User: The target is Addiction module antidote protein, HigA family.

Target sequence: MTKNGMRPVHPGEILKEEYLEPLELTSAALARALGVSTPTVNDIVLQRRGVSADVALRLAACFETTPEFWLNLQLTYDLRKAEIERGSAIKAQVQRIAHCA

Starting binder: SDMIKEIVEKAESPEEVRRKIEKALEELDEMIENAEGDTYELKMKRDEAFLFLHWLKKNPEDWRKYLQ

In silico complex, binder last:
């Protein structure tokens, strides 16, 4: 994984700015298309909730992406956020265990 | 990725970076469409380029910060 200076980007930001806004879709309209509740979409857009595997499959079907597109955004965001917030503390706390190569 | 890093290192403006990354995306899309086997790594590169373009659009003046 290549380290770089980009800030972590939540999948809700991508959903809002690259899909909802350009397509002029409301959260309610997208929720109907996905078959989920409006709060589910709103909470992702407001970055209060991550994208689950279930929602990733629905987004992929709706927008003709792969489900992995959404799940990888979530994975990268979670990992980068954790590295920034706790990475040094975790590295200092965790003991390496040797293993056979 | 190494591709994005190299483009940013050599470019003279954020507009040059954007054009080169957009071209790379077009080439990646064609390679994915025409592939006869596993496309996972190509799709990962496409995803990285797409995310980078989103970020660059939000902060074009910060384009060299990618290298930090």
């Amino acid at each position: 994984m290549t380290k770089n200076g980009m800030r972590p980007v939540h999948p809700g930001e991508i959903l809002k700015e690259e899909y909802l806004e350009p397509l002029e879709l409301t959260s309610a309209a997208l929720a109907r298309a996905l078959g989920v509740s409006t709060p589910t979409v709103n909470d992702i857009v407001l970055q209060r909730r991550g994208v689950s595997a279930d929602v990733a499959l629905r987004l992929a079907a709706c927008f003709e992406t792969t489900p992995e597109f959404w799940l990888n955004l979530q994975l990268t965001y979670d990992l980068r956020k954790a590295e920034i917030e706790r990475g040094s503390a975790i590295k200092a706390q965790v003991q390496r265990i040797a293993h056979c190569a | 990725s190494d591709m994005i890093k190299e483009i940013v290192e050599k470019a003279e403006s954020p507009e040059e970076v954007r054009r080169k990354i957009e071209k790379a995306l077009e080439e990646l899309d064609e390679m994915i469409e025409n592939a006869e086997g596993d496309t996972y790594e190509l799709k990962m590169k496409r995803d990285e380029a797409f995310l980078f373009l989103h970020w660059l659009k939000k902060n074009p003046e910060d384009w060299r910060k990618y290298l930090q």

Expert: All structures and outcomes here are computed, with binding predicted from a model's interface score rather than measured.

User: In helix 3, binder Lys58 packs against target Glu17 and forms a salt bridge with it. What does Lys58Leu do?

Expert: It is expected to give a weaker binder than the start. Leucine only grazes target Arg7, Glu13 and Glu17, and losing the charge pair probably hurts on this acidic patch.

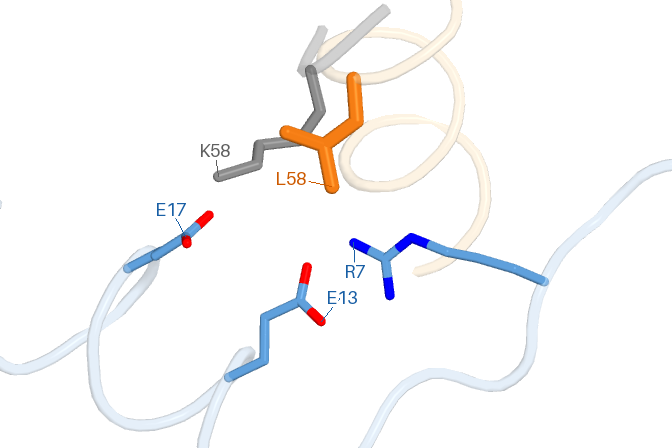
Lys58Leu near target Arg7, Glu13 and Glu17, with the old side chain gray, the new one orange and target residues blue. Throughout, dashed lines are the polar contacts of just the one model drawn; the text counts only contacts that most of the models share.

User: What about Phe50Tyr? This helix 3 ring rests on target Glu18 and Phe69.

Expert: The calculation disfavors it. Tyrosine hydrogen-bonds to Glu18 and reaches target Tyr19 but leaves Phe69, so the hydroxyl may not repay the lost nonpolar packing.

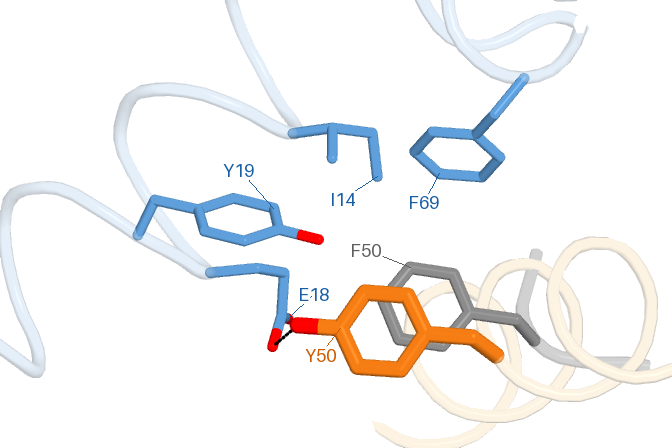
Phe50Tyr with target Ile14, Glu18, Tyr19 and Phe69.

User: And Trp63Tyr, in helix 4, where tryptophan has no steady target contact?

Expert: This variant is superior by the score and becomes the current lead. Tyr63 merely brushes target Met6, but binder Tyr40 gains packing and a hydrogen bond with target Glu68, suggesting an indirect benefit.

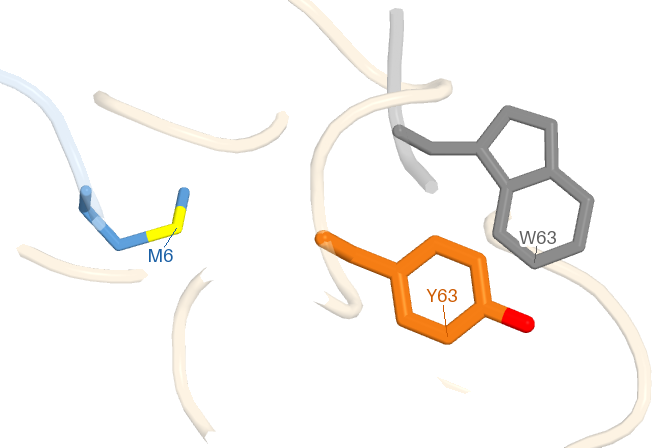
Trp63Tyr beside target Met6.

User: Suppose we combine Met44His, Phe50Tyr, Leu51Gln and Lys65Arg. In helix 3, Met44 touches target Thr66 and Glu68, Phe50 touches Glu18, Tyr19 and Phe69, and Leu51 touches Val9 and Leu73. Lys65, in helix 4, packs and pairs backbones with target Gly5.

Expert: That is far inferior by the score, and the model finds no reliable placement for the binder. Making nonpolar contacts more polar may be responsible, but no single mutation can be blamed.

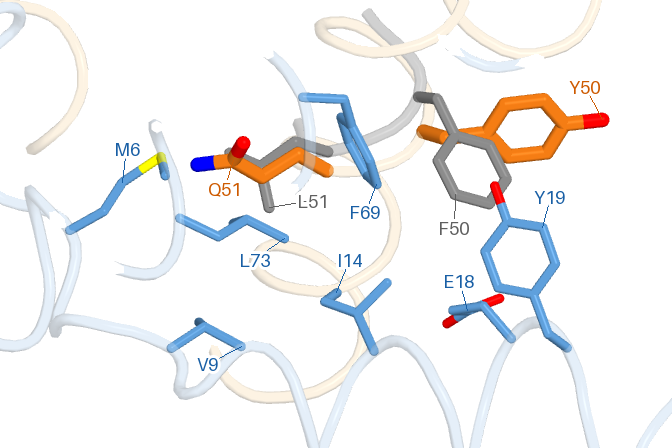
Leu51Gln and Phe50Tyr with target Val9, Glu18, Tyr19, Phe69 and Leu73.

User: Binder Arg46, in helix 3, hydrogen-bonds to the backbone of target Glu64. How does Arg46Ser fare?

Expert: The calculation favors it, making it the current lead. Serine has no lasting contact, and binder Tyr40 leaves target Glu68. However, binder Lys5, Leu51 and Tyr66 gain contacts with target Lys3, Met6 and Gly5, respectively, so the benefit may come from that end.

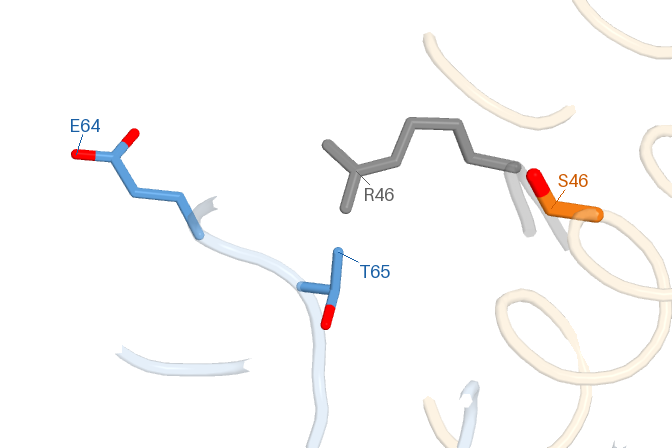
Arg46Ser near target Glu64 and Thr65.

User: Binder Leu51 now sits against target Met6, Val9 and Leu73. What happens with Leu51Phe?

Expert: A much weaker binder is expected. The ring keeps Val9 and Leu73 but trades Met6 for target Met1 and Thr2. It is still hydrophobic, so shape is the likely problem.

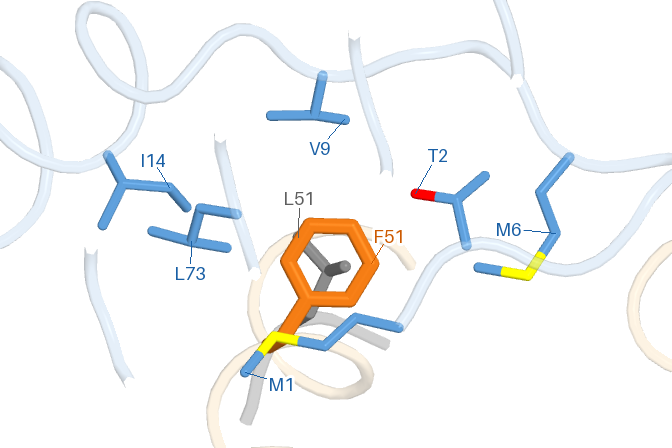
Leu51Phe among target Met1, Thr2, Met6, Val9 and Leu73.

User: Consider Arg19Glu, Ile21Val, Lys43Arg and Trp55Tyr. The first two sites, in helix 2, have no steady target contact. In helix 3, Lys43 skims target Thr66 and Trp55 packs on Met6.

Expert: The set is inferior by the score. Arg43 packs on Thr66 and bonds to target Glu64's backbone, while Tyr55 touches Met6 and Arg7. The binder contacts gained with Arg46Ser disappear, which may explain the decline.

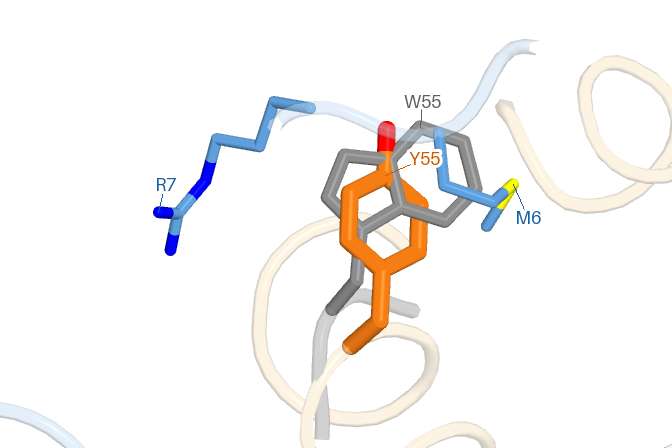
Trp55Tyr with target Met6 and Arg7.

User: And Met44Glu? In the current lead, this methionine lies against target Asn72.

Expert: The score is essentially unchanged, so the lead stays. Glutamate finds no steady partner, suggesting that the methionine contact contributes little.

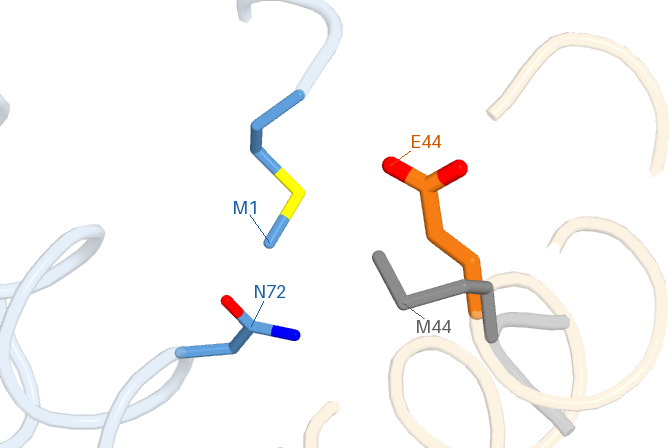
Met44Glu near target Met1 and Asn72.

User: What of Lys43Leu, Leu51Phe, Trp55Tyr and Tyr66Phe together? Lys43 skims target Thr66, Leu51 touches Met6, Val9 and Leu73, and Trp55 touches Met6. Tyr66, in helix 4, packs on target Asn4 and Met6 and pairs backbones with Gly5.

Expert: They are strongly disfavored by the calculation. Leu43 packs on Thr66 and Tyr55 adds target Arg7 and Val9, but Phe51 loses Met6 and Phe66 keeps only Met6. Given its result alone, Leu51Phe could account for much of this.

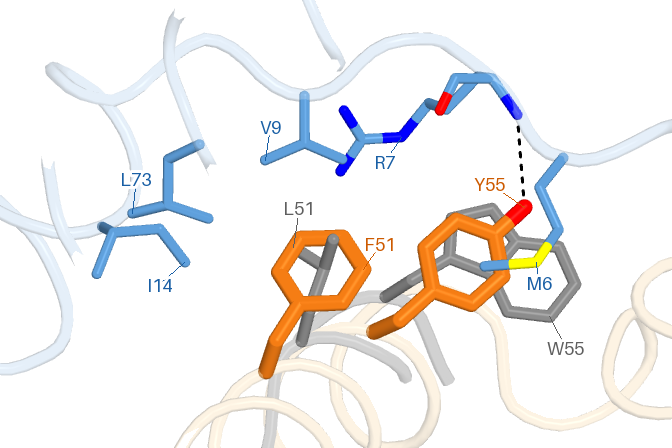
Leu51Phe and Trp55Tyr with target Met6, Arg7, Val9 and Leu73.

User: Does Ser1Ala matter? The binder's first residue has no steady target contact.

Expert: It is predicted to bind more weakly. Alanine has no steady partner either, so the contacts do not explain this.

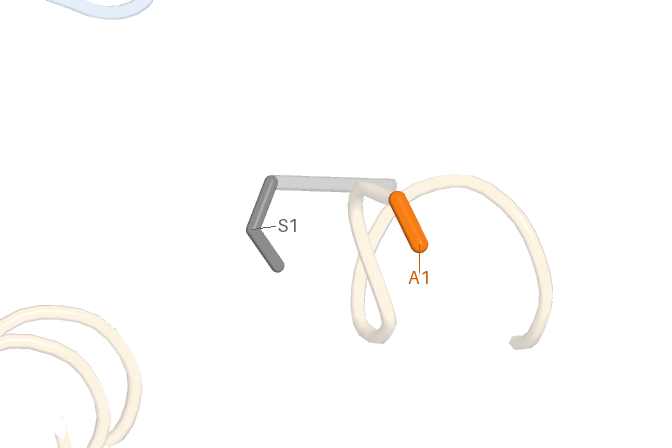
Ser1Ala, with the old binder laid onto the new pose and no target residue close enough to draw.

User: How about Asp47Asn, Phe50Val, Phe52Tyr and Lys65Arg? Along helix 3, Asp47 touches target Phe69, Phe50 touches Glu18 and Phe69, and Phe52 touches Met6. Lys65 just reaches target Gly5.

Expert: By the score, this variant is far inferior. Asn47 adds a bond to Phe69's backbone, but Val50 loses Glu18, Tyr52 hardly meets Met6 and Arg65 has no steady partner. New salt bridges elsewhere apparently cannot offset the thinner packing.

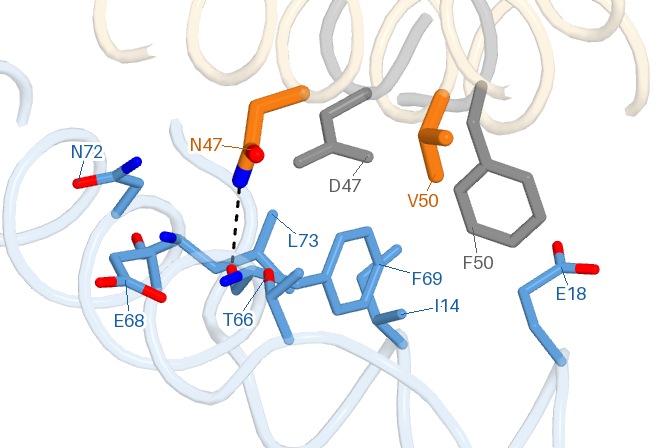
Asp47Asn and Phe50Val with target Glu18, Thr66, Phe69 and Leu73.

User: Binder Lys57, in helix 3, forms a salt bridge with target Glu18. What does Lys57Arg do?

Expert: The calculation disfavors the swap. Arginine keeps both the positive charge and the bridge, so the contacts offer no clear reason.

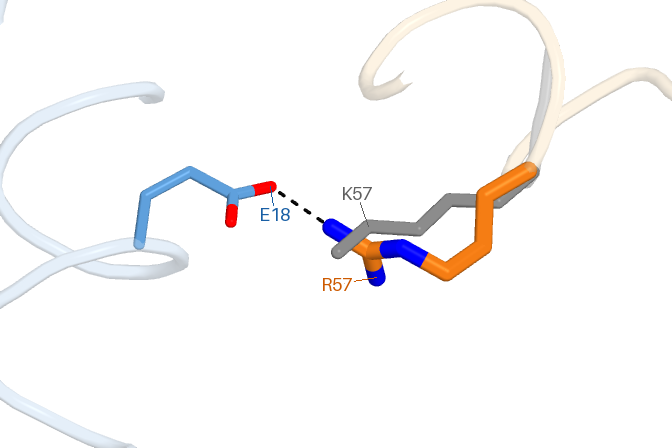
Lys57Arg with target Glu18.

User: Take Lys5Glu, Glu48Ala, Leu51Lys and Tyr66Arg. Lys5, in helix 1, bonds to target Lys3's backbone, and Glu48, in helix 3, has no steady partner. Leu51 meets target Met6, Val9 and Leu73, while Tyr66 meets Asn4, Gly5 and Met6.

Expert: Expect a far weaker binder. Glu5 and Ala48 make no lasting contact, Lys51 retains only Leu73, and Arg66 only Met6. Placing charge against a hydrophobic patch is one plausible cause.

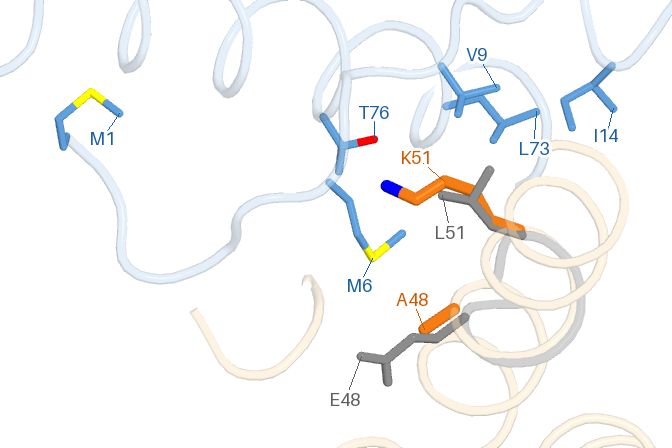
Leu51Lys and Glu48Ala with target Met6, Val9, Ile14 and Leu73.

User: And Phe50Leu alone, replacing the ring that packs on target Glu18 and Phe69?

Expert: It is inferior by the score. Leucine loses Glu18 and scarcely reaches Phe69, so in this pose it seems to leave a gap.

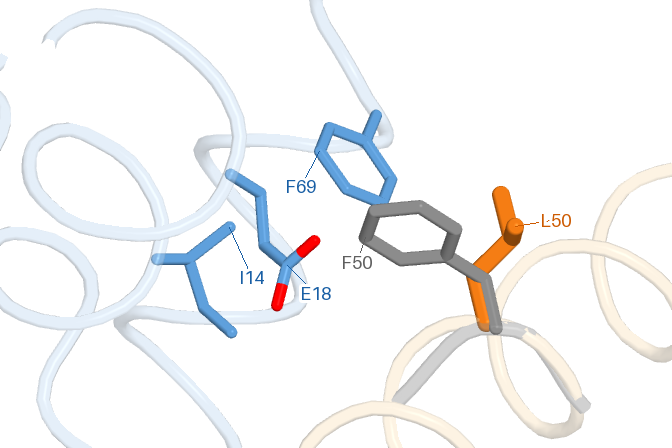
Phe50Leu with target Ile14, Glu18 and Phe69.

User: What about Leu51Gln by itself, at the contact with target Met6, Val9 and Leu73?

Expert: The calculation heavily disfavors it. Glutamine holds on to Leu73 only, and its polar amide probably suits this oily surface poorly. That may also help explain the earlier combination containing it.

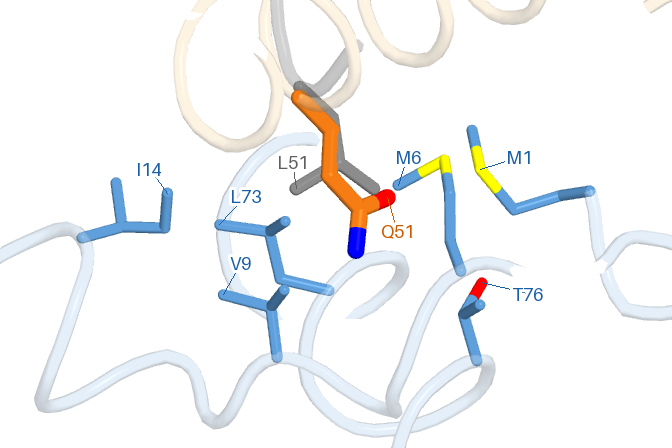
Leu51Gln near target Met6, Val9, Ile14 and Leu73.

User: Suppose we make Ser46Arg, Phe50Leu, Lys57Arg and Asp62Glu. Ser46 and the loop residue Asp62 lack steady target contacts, Phe50 packs on target Glu18 and Phe69, and Lys57 bridges to Glu18.

Expert: This is expected to be a stronger binder, and it becomes the current lead. The pose shifts: Arg46 regains target Glu64's backbone, Leu50 packs on Glu18 and Tyr19, Arg57 keeps its bridge, and Glu62 brushes Met6. Binder Tyr40 also engages target Thr66 and Glu68. Phe50Leu and Lys57Arg were each disfavored alone, and removing Arg46 helped earlier, so the gain probably depends on the combination and its new pose.

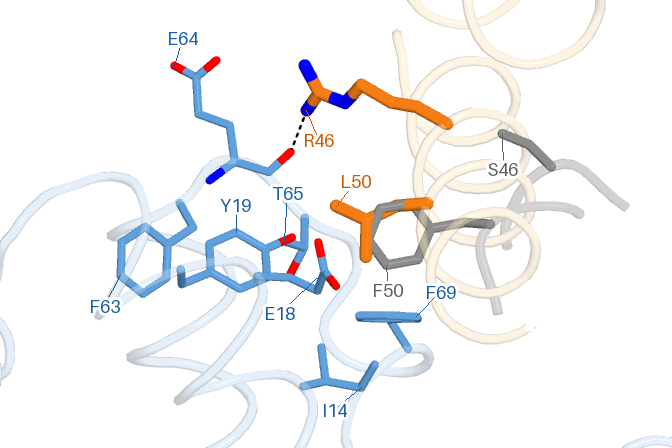
Phe50Leu and Ser46Arg with target Glu18, Tyr19, Glu64 and Phe69.

User: From there, what about Lys43His, Leu51Tyr, Lys65His and Tyr66Gln? Lys43 now touches target Glu64, and Leu51 nestles among Val9, Ile14, Phe69 and Leu73. Lys65 holds target Gly5, while Tyr66 packs on Asn4 and Met6.

Expert: The variant is far inferior by the score, with no trustworthy pose to read contacts from. A bulky, partly polar ring at position 51 is a suspect, though the mutations cannot be separated.

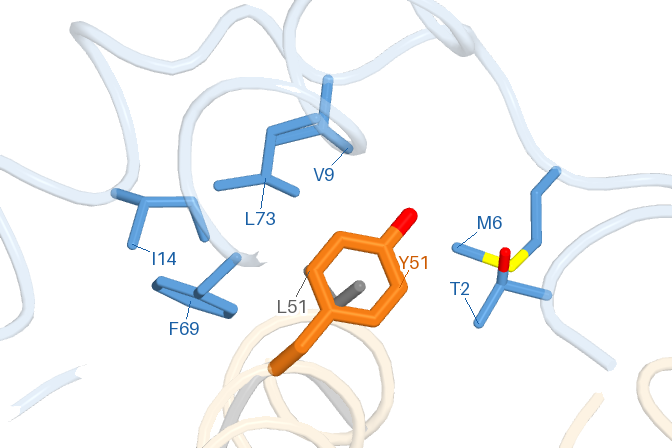
Leu51Tyr with target Val9, Ile14, Phe69 and Leu73.

User: How does Trp55Tyr fare alone? The tryptophan now packs on target Met6 and Val9 and hydrogen-bonds to Arg7's backbone.

Expert: Predicted binding is weaker. Tyrosine keeps Met6 and the hydrogen bond and packs on Arg7, but it loses Val9, as do binder Leu51 and His54. The larger indole may better support this cluster.

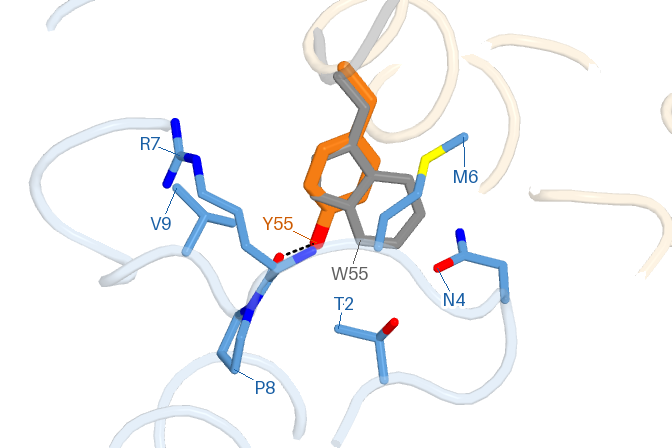
Trp55Tyr with target Met6, Arg7 and Val9.

User: And Tyr40His, Leu51Trp, Lys65Arg and Tyr66Lys? Tyr40, in helix 3, packs on target Thr66 and Glu68 and hydrogen-bonds to the latter. Leu51 touches target Val9, Ile14, Phe69 and Leu73, Lys65 touches Gly5, and Tyr66 touches Asn4 and Met6.

Expert: The calculation strongly disfavors them. His40 keeps Thr66 and the hydrogen bond, but Trp51 retains only Phe69, Arg65 moves to target Lys3, and Lys66 loses its partners. Both the hydrophobic center and the helix 4 contacts appear to suffer.

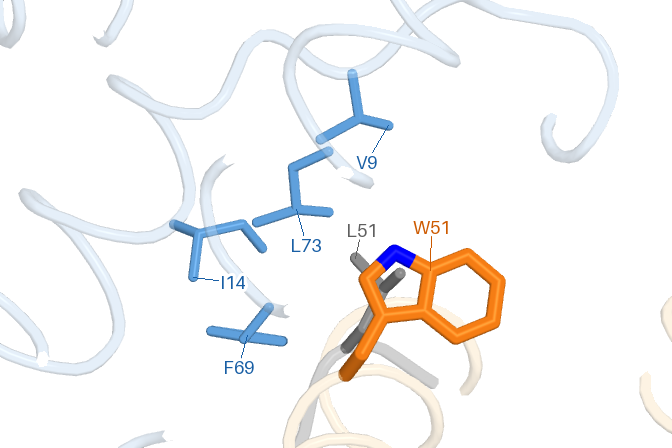
Leu51Trp with target Val9, Ile14, Phe69 and Leu73.

User: Which design is best overall, and what does this target want?

Expert: The best is the current lead, far superior to the start by the score and with a confidently modelled interface. It carries Phe50Leu, Lys57Arg, Asp62Glu and Trp63Tyr, with position 46 back to arginine.

Final binder: SDMIKEIVEKAESPEEVRRKIEKALEELDEMIENAEGDTYELKMKRDEALLFLHWLRKNPEEYRKYLQ

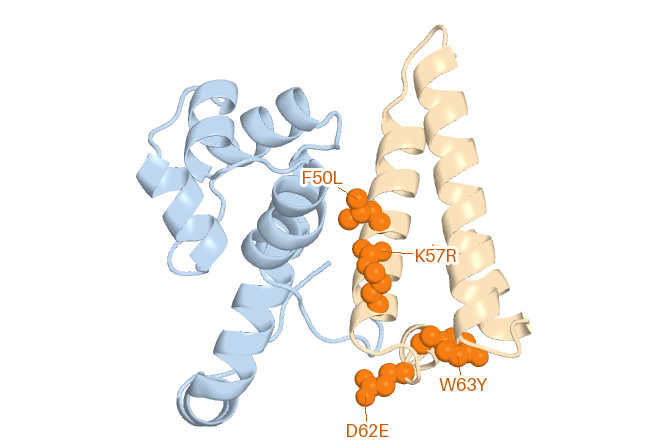
The final complex, with the target pale blue, the binder pale orange and side chains that differ from the start as orange spheres.

Above all, the predictions favor leucine at binder position 51, against target Val9, Ile14, Phe69 and Leu73. Every variant with an aromatic, polar or charged residue there is strongly disfavored, although only phenylalanine and glutamine are tried alone. Nearby, tryptophan is preferred over tyrosine at 55. Position 50 appears to need nonpolar packing, with phenylalanine favored in the earlier pose and leucine only as part of the final combination.

Along target Glu13, Glu17 and Glu18, the predictions favor positive side chains at binder 57 and 58, beside the hydrogen bonds of His54, which is never varied. Binder Tyr40, Arg46 and Asp47 hydrogen-bond to the target stretch from Glu64 to Glu68, while Lys65, Tyr66 and Gln68 hold the stretch from Asn4 to Met6, though their individual worth is uncertain. Tyrosine is favored at binder 63, and 44 tolerates glutamate. Avoid replacing Leu51, shrinking Trp55 or removing the charge at 58, and judge other mutations in the pose and sequence where they will sit.